# Mutating a minibinder against a DUF3558 protein

The target is a DUF3558 domain-containing protein from Roseobacteraceae.

Target sequence: MLAASALPLLAEQFCELDESVRFACTFDGGAKAVEVCDAFWLDGDQAQYGFFRPGQPPELAITQDLASLYYTPWNGMGGEPWSSVTFNAPGGDYRYDVWSSGETGGITVMKGATEVATLTCDPGSVSHDLDALIERIETAQISP

Starting binder, the first template: SAEEEFQRMVDELAERLRPYGYTREEVEEALRRSARKPFKDLSPRAKAKLFEAVYERLKREAEERAR

Predicted structure:
């Protein structure tokens, strides 16, 4: 189990419950990480995005209502499956687009209409996909 | 104490899952695996959702085994 040997690292992970994690991966050979969670314990049906160095508090954390998340489900056509969910940074025009494509994933950072960075997950580090989160978002936006 | 609160949660969840054939030890392990922070550090709302999440997962797994 993850009990004693992993407790310090688990105490500093972003999502509180294993069942809440909807996407996770690492970057730069494990130097950075992202976790996206369905924060169903918060009022108003919310999701969270946390970007952090493992073992440290998040460098960026966003909590956002499911009803306001922009998302792109895979349309079932063409090449590789691809889907995404976009988080909006508070107080500005930065957006963090979490995307999943087959075995890969990453984050594209936008400022207004300009792509300012793209981070691709370390190979093999994607532990979840966005499907369950997208289903929750669709429900929140289609059936208000 | 936080440990006493956790053990009460284990007791209640084990009682509800008894019809599905889970032992108390299995239920405690499932709760400890699911919490990504020490139990005392979980928010009250997250503690309530921990119970629900583990209940639904173990119930679903048992139903898949039987049906």
């Amino acid at each position: 189990m993850l009990a004693a040997s992993a407790l310090p690292l688990l105490a500093e992970q972003f999502c509180e419950l294993d069942e809440s994690v909807r996407f996770a991966c690492t970057f730069d050979g494990g130097a950075k990480a992202v976790e996206v969670c369905d924060a169903f314990w918060l009022d108003g049906d919310q999701a969270q995005y946390g970007f952090f160095r493992p073992g440290q508090p998040p460098e960026l954390a966003i909590t956002q209502d499911l009803a306001s998340l922009y998302y792109t489900p895979w349309n079932g056509m063409g090449g590789e499956p691809w889907s995404s969910v976009t988080f909006n940074a508070p107080g500005g025009d930065y957006r963090y687009d979490v995307w999943s494509s087959g075995e890969t994933g990453g984050i594209t950072v936008m400022k207004g209409a300009t792509e300012v960075a793209t981070l691709t997950c370390d190979p093999g580090s994607v532990s979840h996909d966005l499907d369950a989160l997208i289903e929750r978002i669709e429900t929140a936006q289609i059936s208000p | 104490s936080a440990e006493e609160e956790f053990q009460r949660m284990v007791d209640e969840l084990a009682e509800r899952l008894r019809p599905y054939g889970y032992t108390r030890e299995e239920v405690e392990e499932a709760l400890r695996r699911s919490a990504r922070k020490p139990f005392k550090d979980l928010s009250p709302r997250a503690k309530a959702k921990l119970f629900e999440a583990v209940y639904e997962r173990l119930k679903r797994e048992a139903e898949e085994r039987a049906r």

All structures and binding outcomes here are computed predictions, and none has been measured.

## Arginine in place of Lys37, asparagine in place of Arg45

Q: How do these mutations, in the binder's loop and third helix, affect binding?

A: The variant is predicted to bind better and becomes the template. Lys37 only rested against target Glu16; Arg37 adds a salt bridge to it and a hydrogen bond to target Phe14's backbone. Asn45 keeps the contacts with target Trp41 but drops a salt bridge to target Asp43. Either mutation could be responsible.

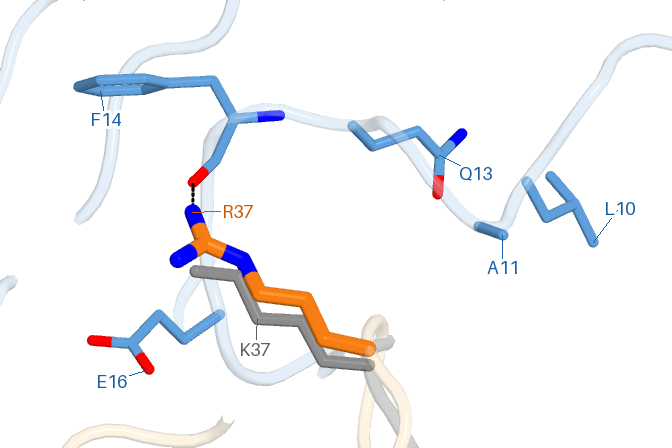
Arginine in place of Lys37 near target Phe14 and Glu16, with the old side chain gray, the new orange and target residues blue. Only one of the repeated predictions is pictured each time, with dashes for its possible hydrogen bonds; a bond that most other predictions lack is treated as absent in the text.

## Valine in place of Ala53

Q: What does a larger side chain do in the third helix?

A: It is predicted to boost binding and is kept. Valine touches target Glu19 and Phe40, as alanine did, and probably fills the space more snugly.

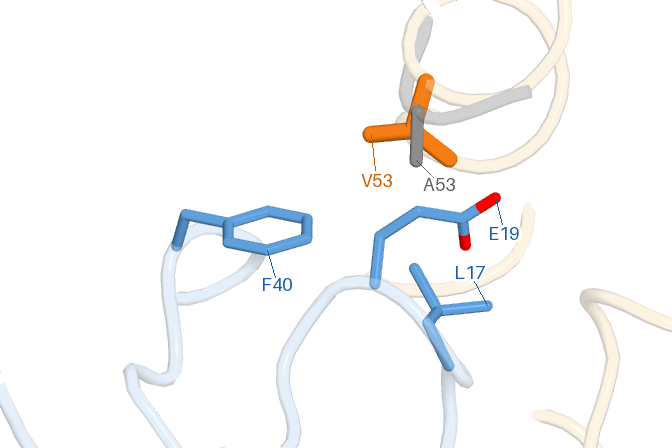
Valine in place of Ala53, near target Glu19 and Phe40.

## Glutamate in place of Arg37, tyrosine in place of Leu42

Q: How does this pair of loop mutations fare?

A: It is predicted to bind far worse, with no reliable placement on the target. Both original residues touched target Glu16, so charge repulsion or tyrosine's bulk may be responsible. The template stands.

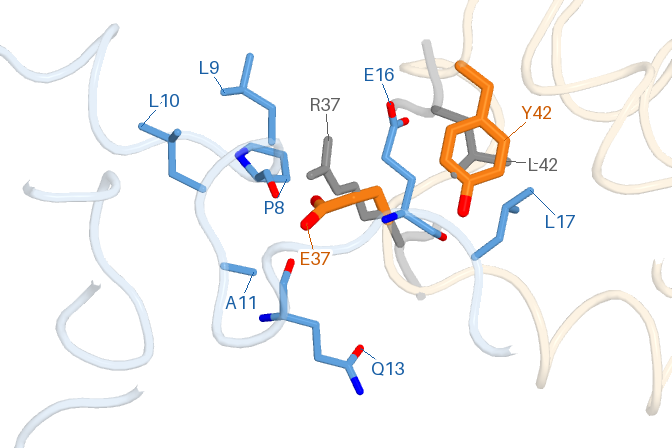
Glutamate in place of Arg37 and tyrosine in place of Leu42, overlaid on the template's pose near target Glu16.

## Glutamate in place of Arg37, valine in place of Arg57

Q: What follows from replacing these loop and third-helix arginines?

A: The mutations are predicted to diminish binding sharply and are dropped. Glu37 only grazes target Gln13 and Glu16, while Val57 merely leans on target Glu19. Both salt bridges vanish, suggesting that this acidic surface favors positive partners.

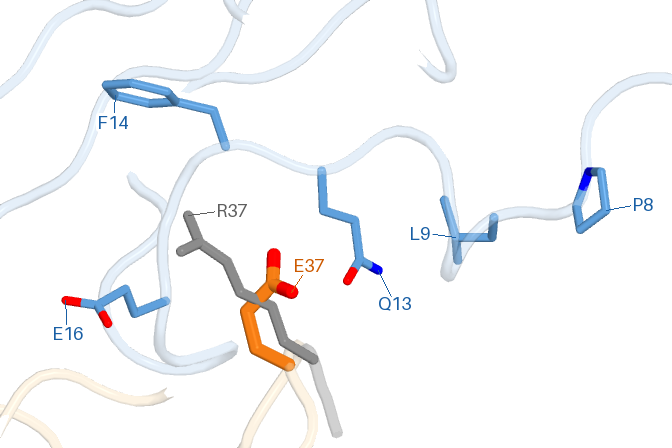
Glutamate in place of Arg37, near target Gln13 and Glu16.

## Lysine in place of Ala35, histidine in place of Arg37

Q: How does the binder's loop take these mutations?

A: The variant is predicted to bind worse and is discarded. Lys35, like alanine, hardly reaches target Glu16 and Leu17. His37 hydrogen-bonds to the backbone of target Gln13 and Phe14, but the lost Glu16 salt bridge may matter more.

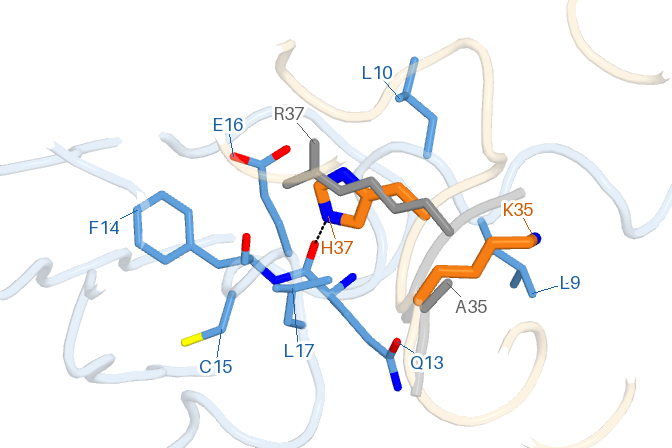
Lysine in place of Ala35 and histidine in place of Arg37, near target Gln13, Phe14 and Glu16.

## Valine in place of Ala35, aspartate in place of Ser43, tyrosine in place of Ala46

Q: What do two loop mutations and one in the third helix yield?

A: They are predicted to diminish binding greatly, leaving the pose uncertain and the template unchanged. Ser43 hydrogen-bonded to target Glu16, which aspartate could repel. Tyrosine may overcrowd Ala46's spot against target Glu16 and Trp41. Ala35 was peripheral.

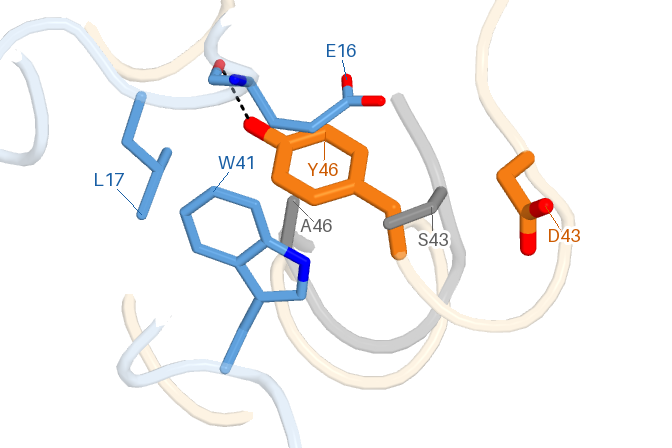
Aspartate in place of Ser43 and tyrosine in place of Ala46, near target Glu16 and Trp41.

## Aspartate in place of Glu25, glutamine in place of Asn45

Q: Do conservative swaps in the second and third helices matter?

A: The variant is predicted to bind about as well, so the template stays. Neither acid at binder position 25 steadily contacts the target, and both amides lie against target Trp41.

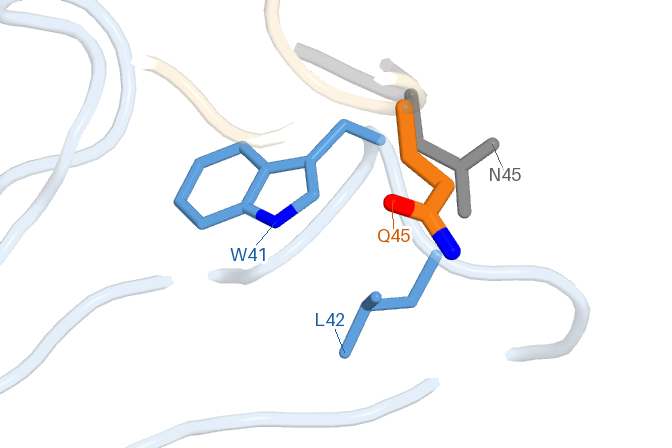
Glutamine in place of Asn45, near target Trp41.

## Lysine in place of Arg36, arginine in place of Ala46, alanine in place of Val53

Q: What happens with one loop and two third-helix mutations?

A: The variant is predicted to bind much worse, docks unreliably and is dropped. Arg36 lay along target Cys15 to Asp18, forming salt bridges with Asp18 and Glu35 that lysine may not reproduce. Arg46 could crowd target Trp41, and Ala53 reverses an earlier gain.

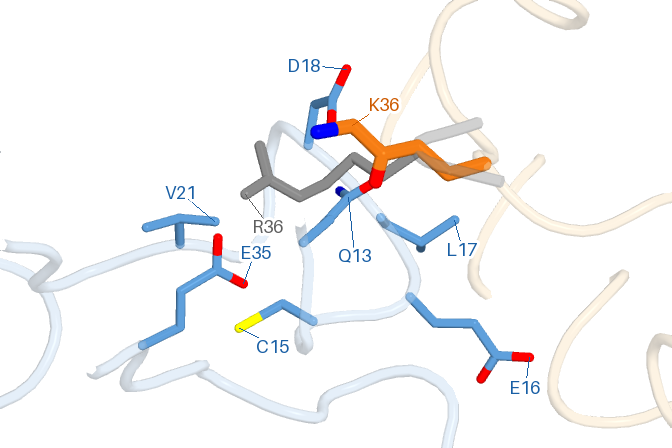
Lysine in place of Arg36, near target Asp18 and Glu35.

## Phenylalanine in place of Arg36, serine in place of Asn45, phenylalanine in place of Leu50

Q: How does this loop and third-helix combination fare?

A: It is predicted to diminish binding severely and is set aside without a trustworthy pose. Phenylalanine cannot supply Arg36's polar side-chain bonds. The other mutations may disturb contacts with target Trp41 and Leu17, respectively.

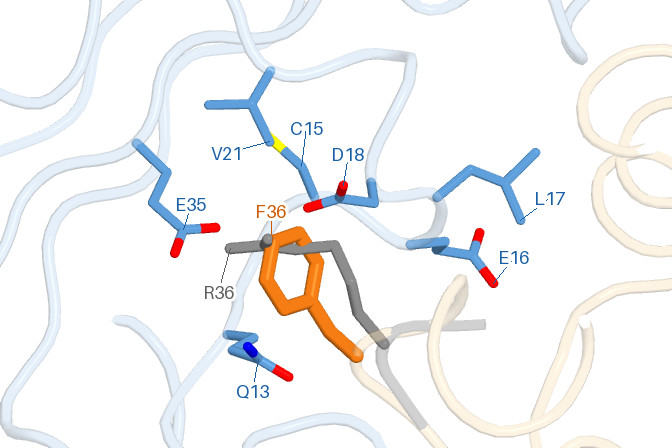
Phenylalanine in place of Arg36, overlaid on the template's pose near target Asp18 and Glu35.

## Valine in place of Arg16, histidine in place of Arg36, glutamine in place of Arg67

Q: What comes of replacing arginines in the first helix, loop and tail?

A: This variant is predicted to bind better and becomes the template. His36 trades arginine's salt bridges for hydrogen bonds to target Gln13 and Asp18. Binder Arg57 gains a salt bridge to Asp18 and contact with Glu19, while Leu50 loses touch with target Leu17. Binder positions 16 and 67 make no steady contact, so histidine is the likeliest contributor, though it is not tested alone.

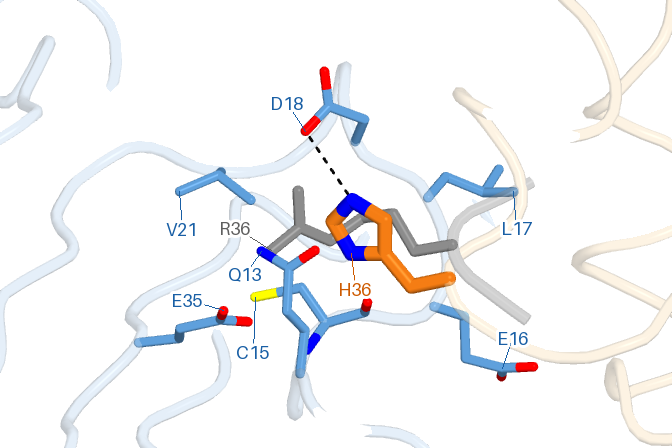
Histidine in place of Arg36, near target Gln13 and Asp18.

## Arginine in place of Lys47, alanine in place of Val54

Q: What effect do these third-helix mutations have?

A: They are predicted to boost binding and are carried forward. Neither new residue steadily contacts the target, Val54 only brushed target Glu19, and binder Arg57 loses its packing against Glu19. The contacts do not explain the gain.

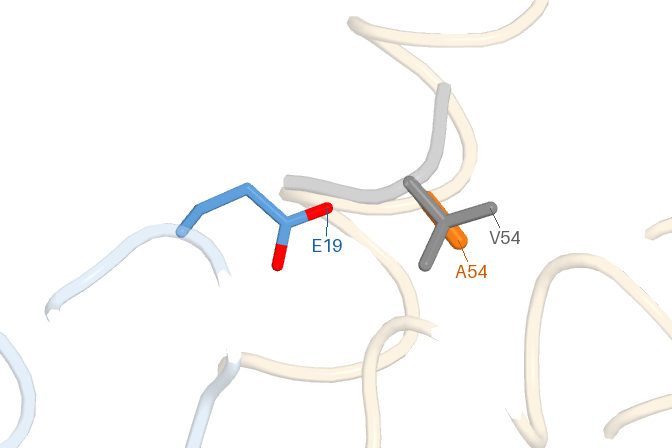
Alanine in place of Val54, near target Glu19.

## Arginine in place of Lys49

Q: Does the choice of base matter at this third-helix position?

A: Predicted binding is essentially unchanged, and lysine stays. Arginine keeps the contact with target Trp41, and also touches Phe40 and hydrogen-bonds to its backbone. Extra contacts need not bring a gain.

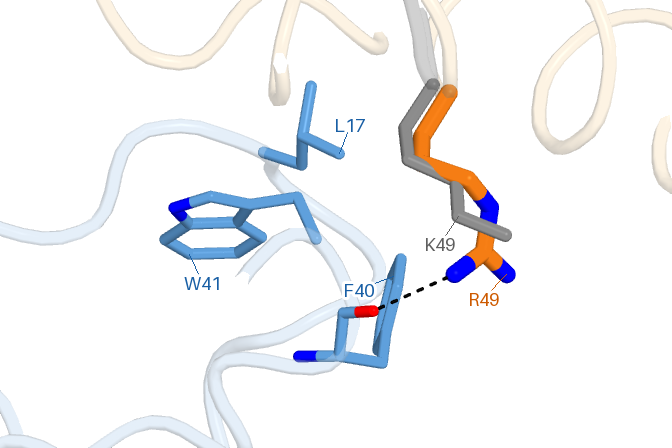
Arginine in place of Lys49, near target Phe40 and Trp41.

## Arginine in place of His36, lysine in place of Arg37, lysine in place of Arg47

Q: What does restoring these starting residues do?

A: The variant is predicted to bind worse and is not kept. Arg36 regains salt bridges to target Asp18 and Glu35, but Lys37 only skims target Glu16, where arginine sat firmly. Position 47 remains off the interface. No single reversal can be blamed.

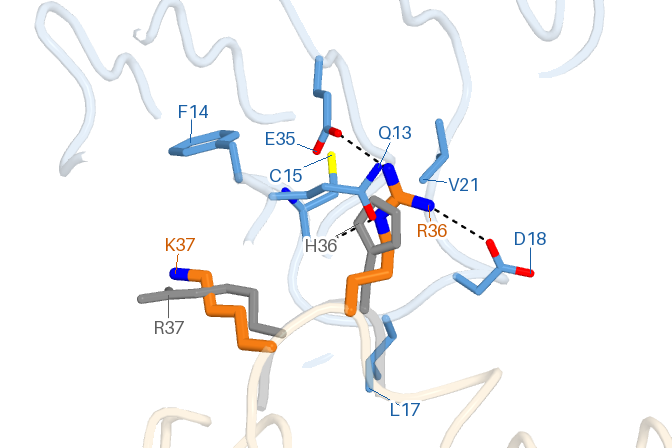
Arginine in place of His36 and lysine in place of Arg37, near target Gln13, Asp18 and Glu35.

## Phenylalanine in place of His36

Q: How does a different ring fare in the loop?

A: It is predicted to bind far worse, so histidine stays. Phenylalanine covers much the same surface but loses the template's hydrogen bond to target Glu35, and binder Ser34 loses its bond to Glu19. This acidic site probably needs a hydrogen-bond donor.

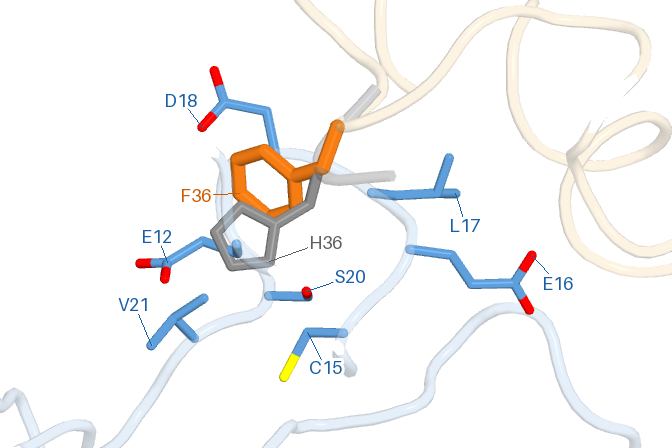
Phenylalanine in place of His36, near target Glu16, Asp18 and Val21.

## Glutamine in place of Leu50

Q: What does a polar residue do here in the third helix?

A: Glutamine is predicted to diminish binding and is dropped. Like leucine in the current template, it touches target Leu17, but binder His36 loses contact with Leu17 and Ser34 loses its hydrogen bond to target Glu19. A hydrophobic partner probably suits Leu17 better.

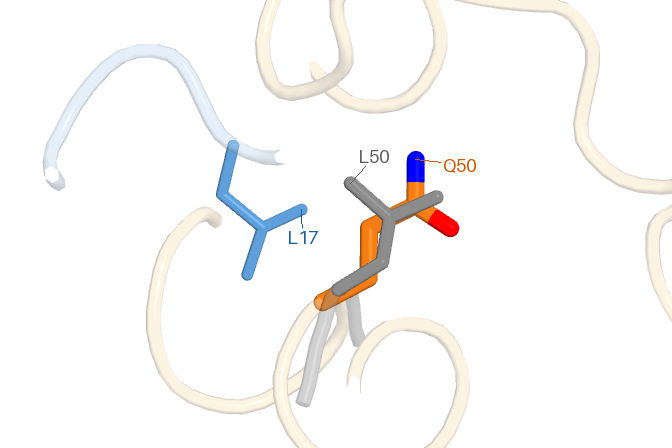
Glutamine in place of Leu50, near target Leu17.

## Phenylalanine in place of Arg37, serine in place of Asn45

Q: How do these loop and third-helix mutations affect binding?

A: The variant is predicted to bind much worse, with no dependable pose, and is discarded. Phenylalanine removes a positive charge beside target Glu16, and serine may cover target Trp41 less well.

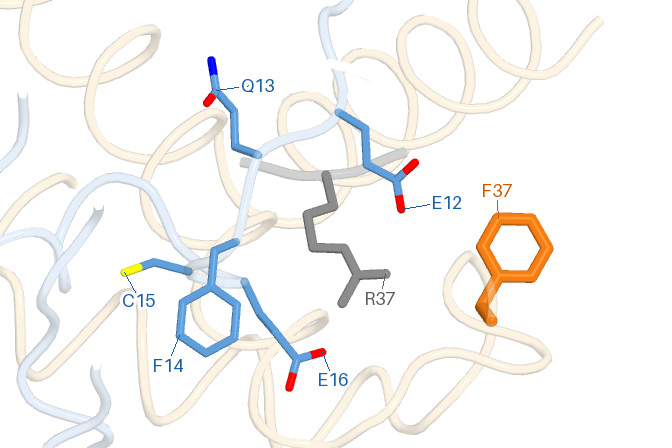
Phenylalanine in place of Arg37, overlaid on the template's pose near target Glu16.

## Histidine in place of Ser43, valine in place of Asn45

Q: What happens where the loop meets the third helix?

A: The pair is predicted to diminish binding greatly, and the template stands. His43 keeps the backbone hydrogen bond to target Glu16 but loses serine's side-chain bond, a possible cause. Val45 still touches target Trp41. Gains elsewhere, including an Arg37 salt bridge to Glu16, do not compensate.

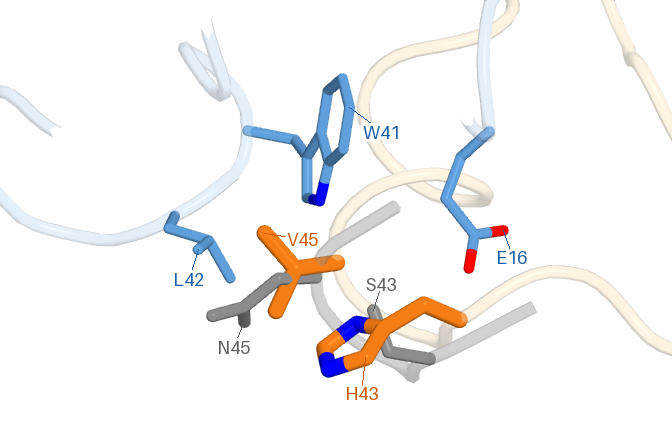
Histidine in place of Ser43 and valine in place of Asn45, near target Glu16 and Trp41.

## What the target wants

The best design is the template that gained Arg47 and Ala54. It is predicted to bind far better than the start, with a confidently modelled interface.

Final sequence: SAEEEFQRMVDELAEVLRPYGYTREEVEEALRRSAHRPFKDLSPNARAKLFEVAYERLKREAEERAQ

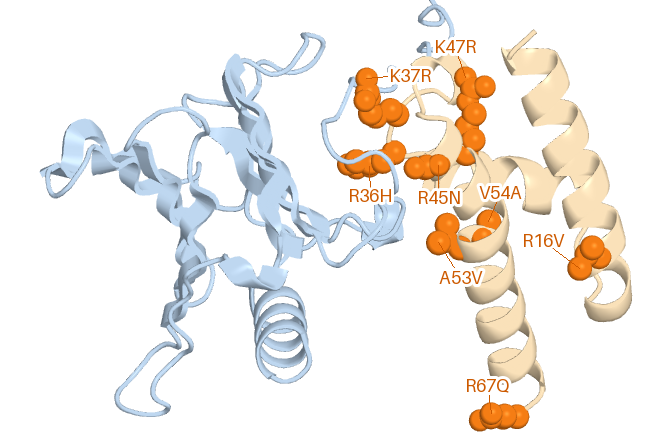
The final complex, with the target pale blue, the binder pale orange and mutated side chains as orange spheres.

The predictions favor a binder that grips the acidic stretch from target Glu16 to Glu19. Binder position 36 is central and suits a hydrogen-bond donor, with histidine in the best design. Arg37, Leu42 and a small, polar Ser43 surround target Glu16. Ser34 and Arg57 engage target Asp18 and Glu19.

Along the third helix, the predictions favor hydrophobic Leu50 against target Leu17 and Val53 against target Phe40. Target Trp41 is met by a small Ala46, an amide at position 45 and either lysine or arginine at 49.

They disfavor phenylalanine at binder position 36 and glutamine at 50. Acids at 37 or 43, bulk at 42, 43 or 46, and replacing Arg37 or Arg57 also look unfavorable, though these are tested only alongside other mutations.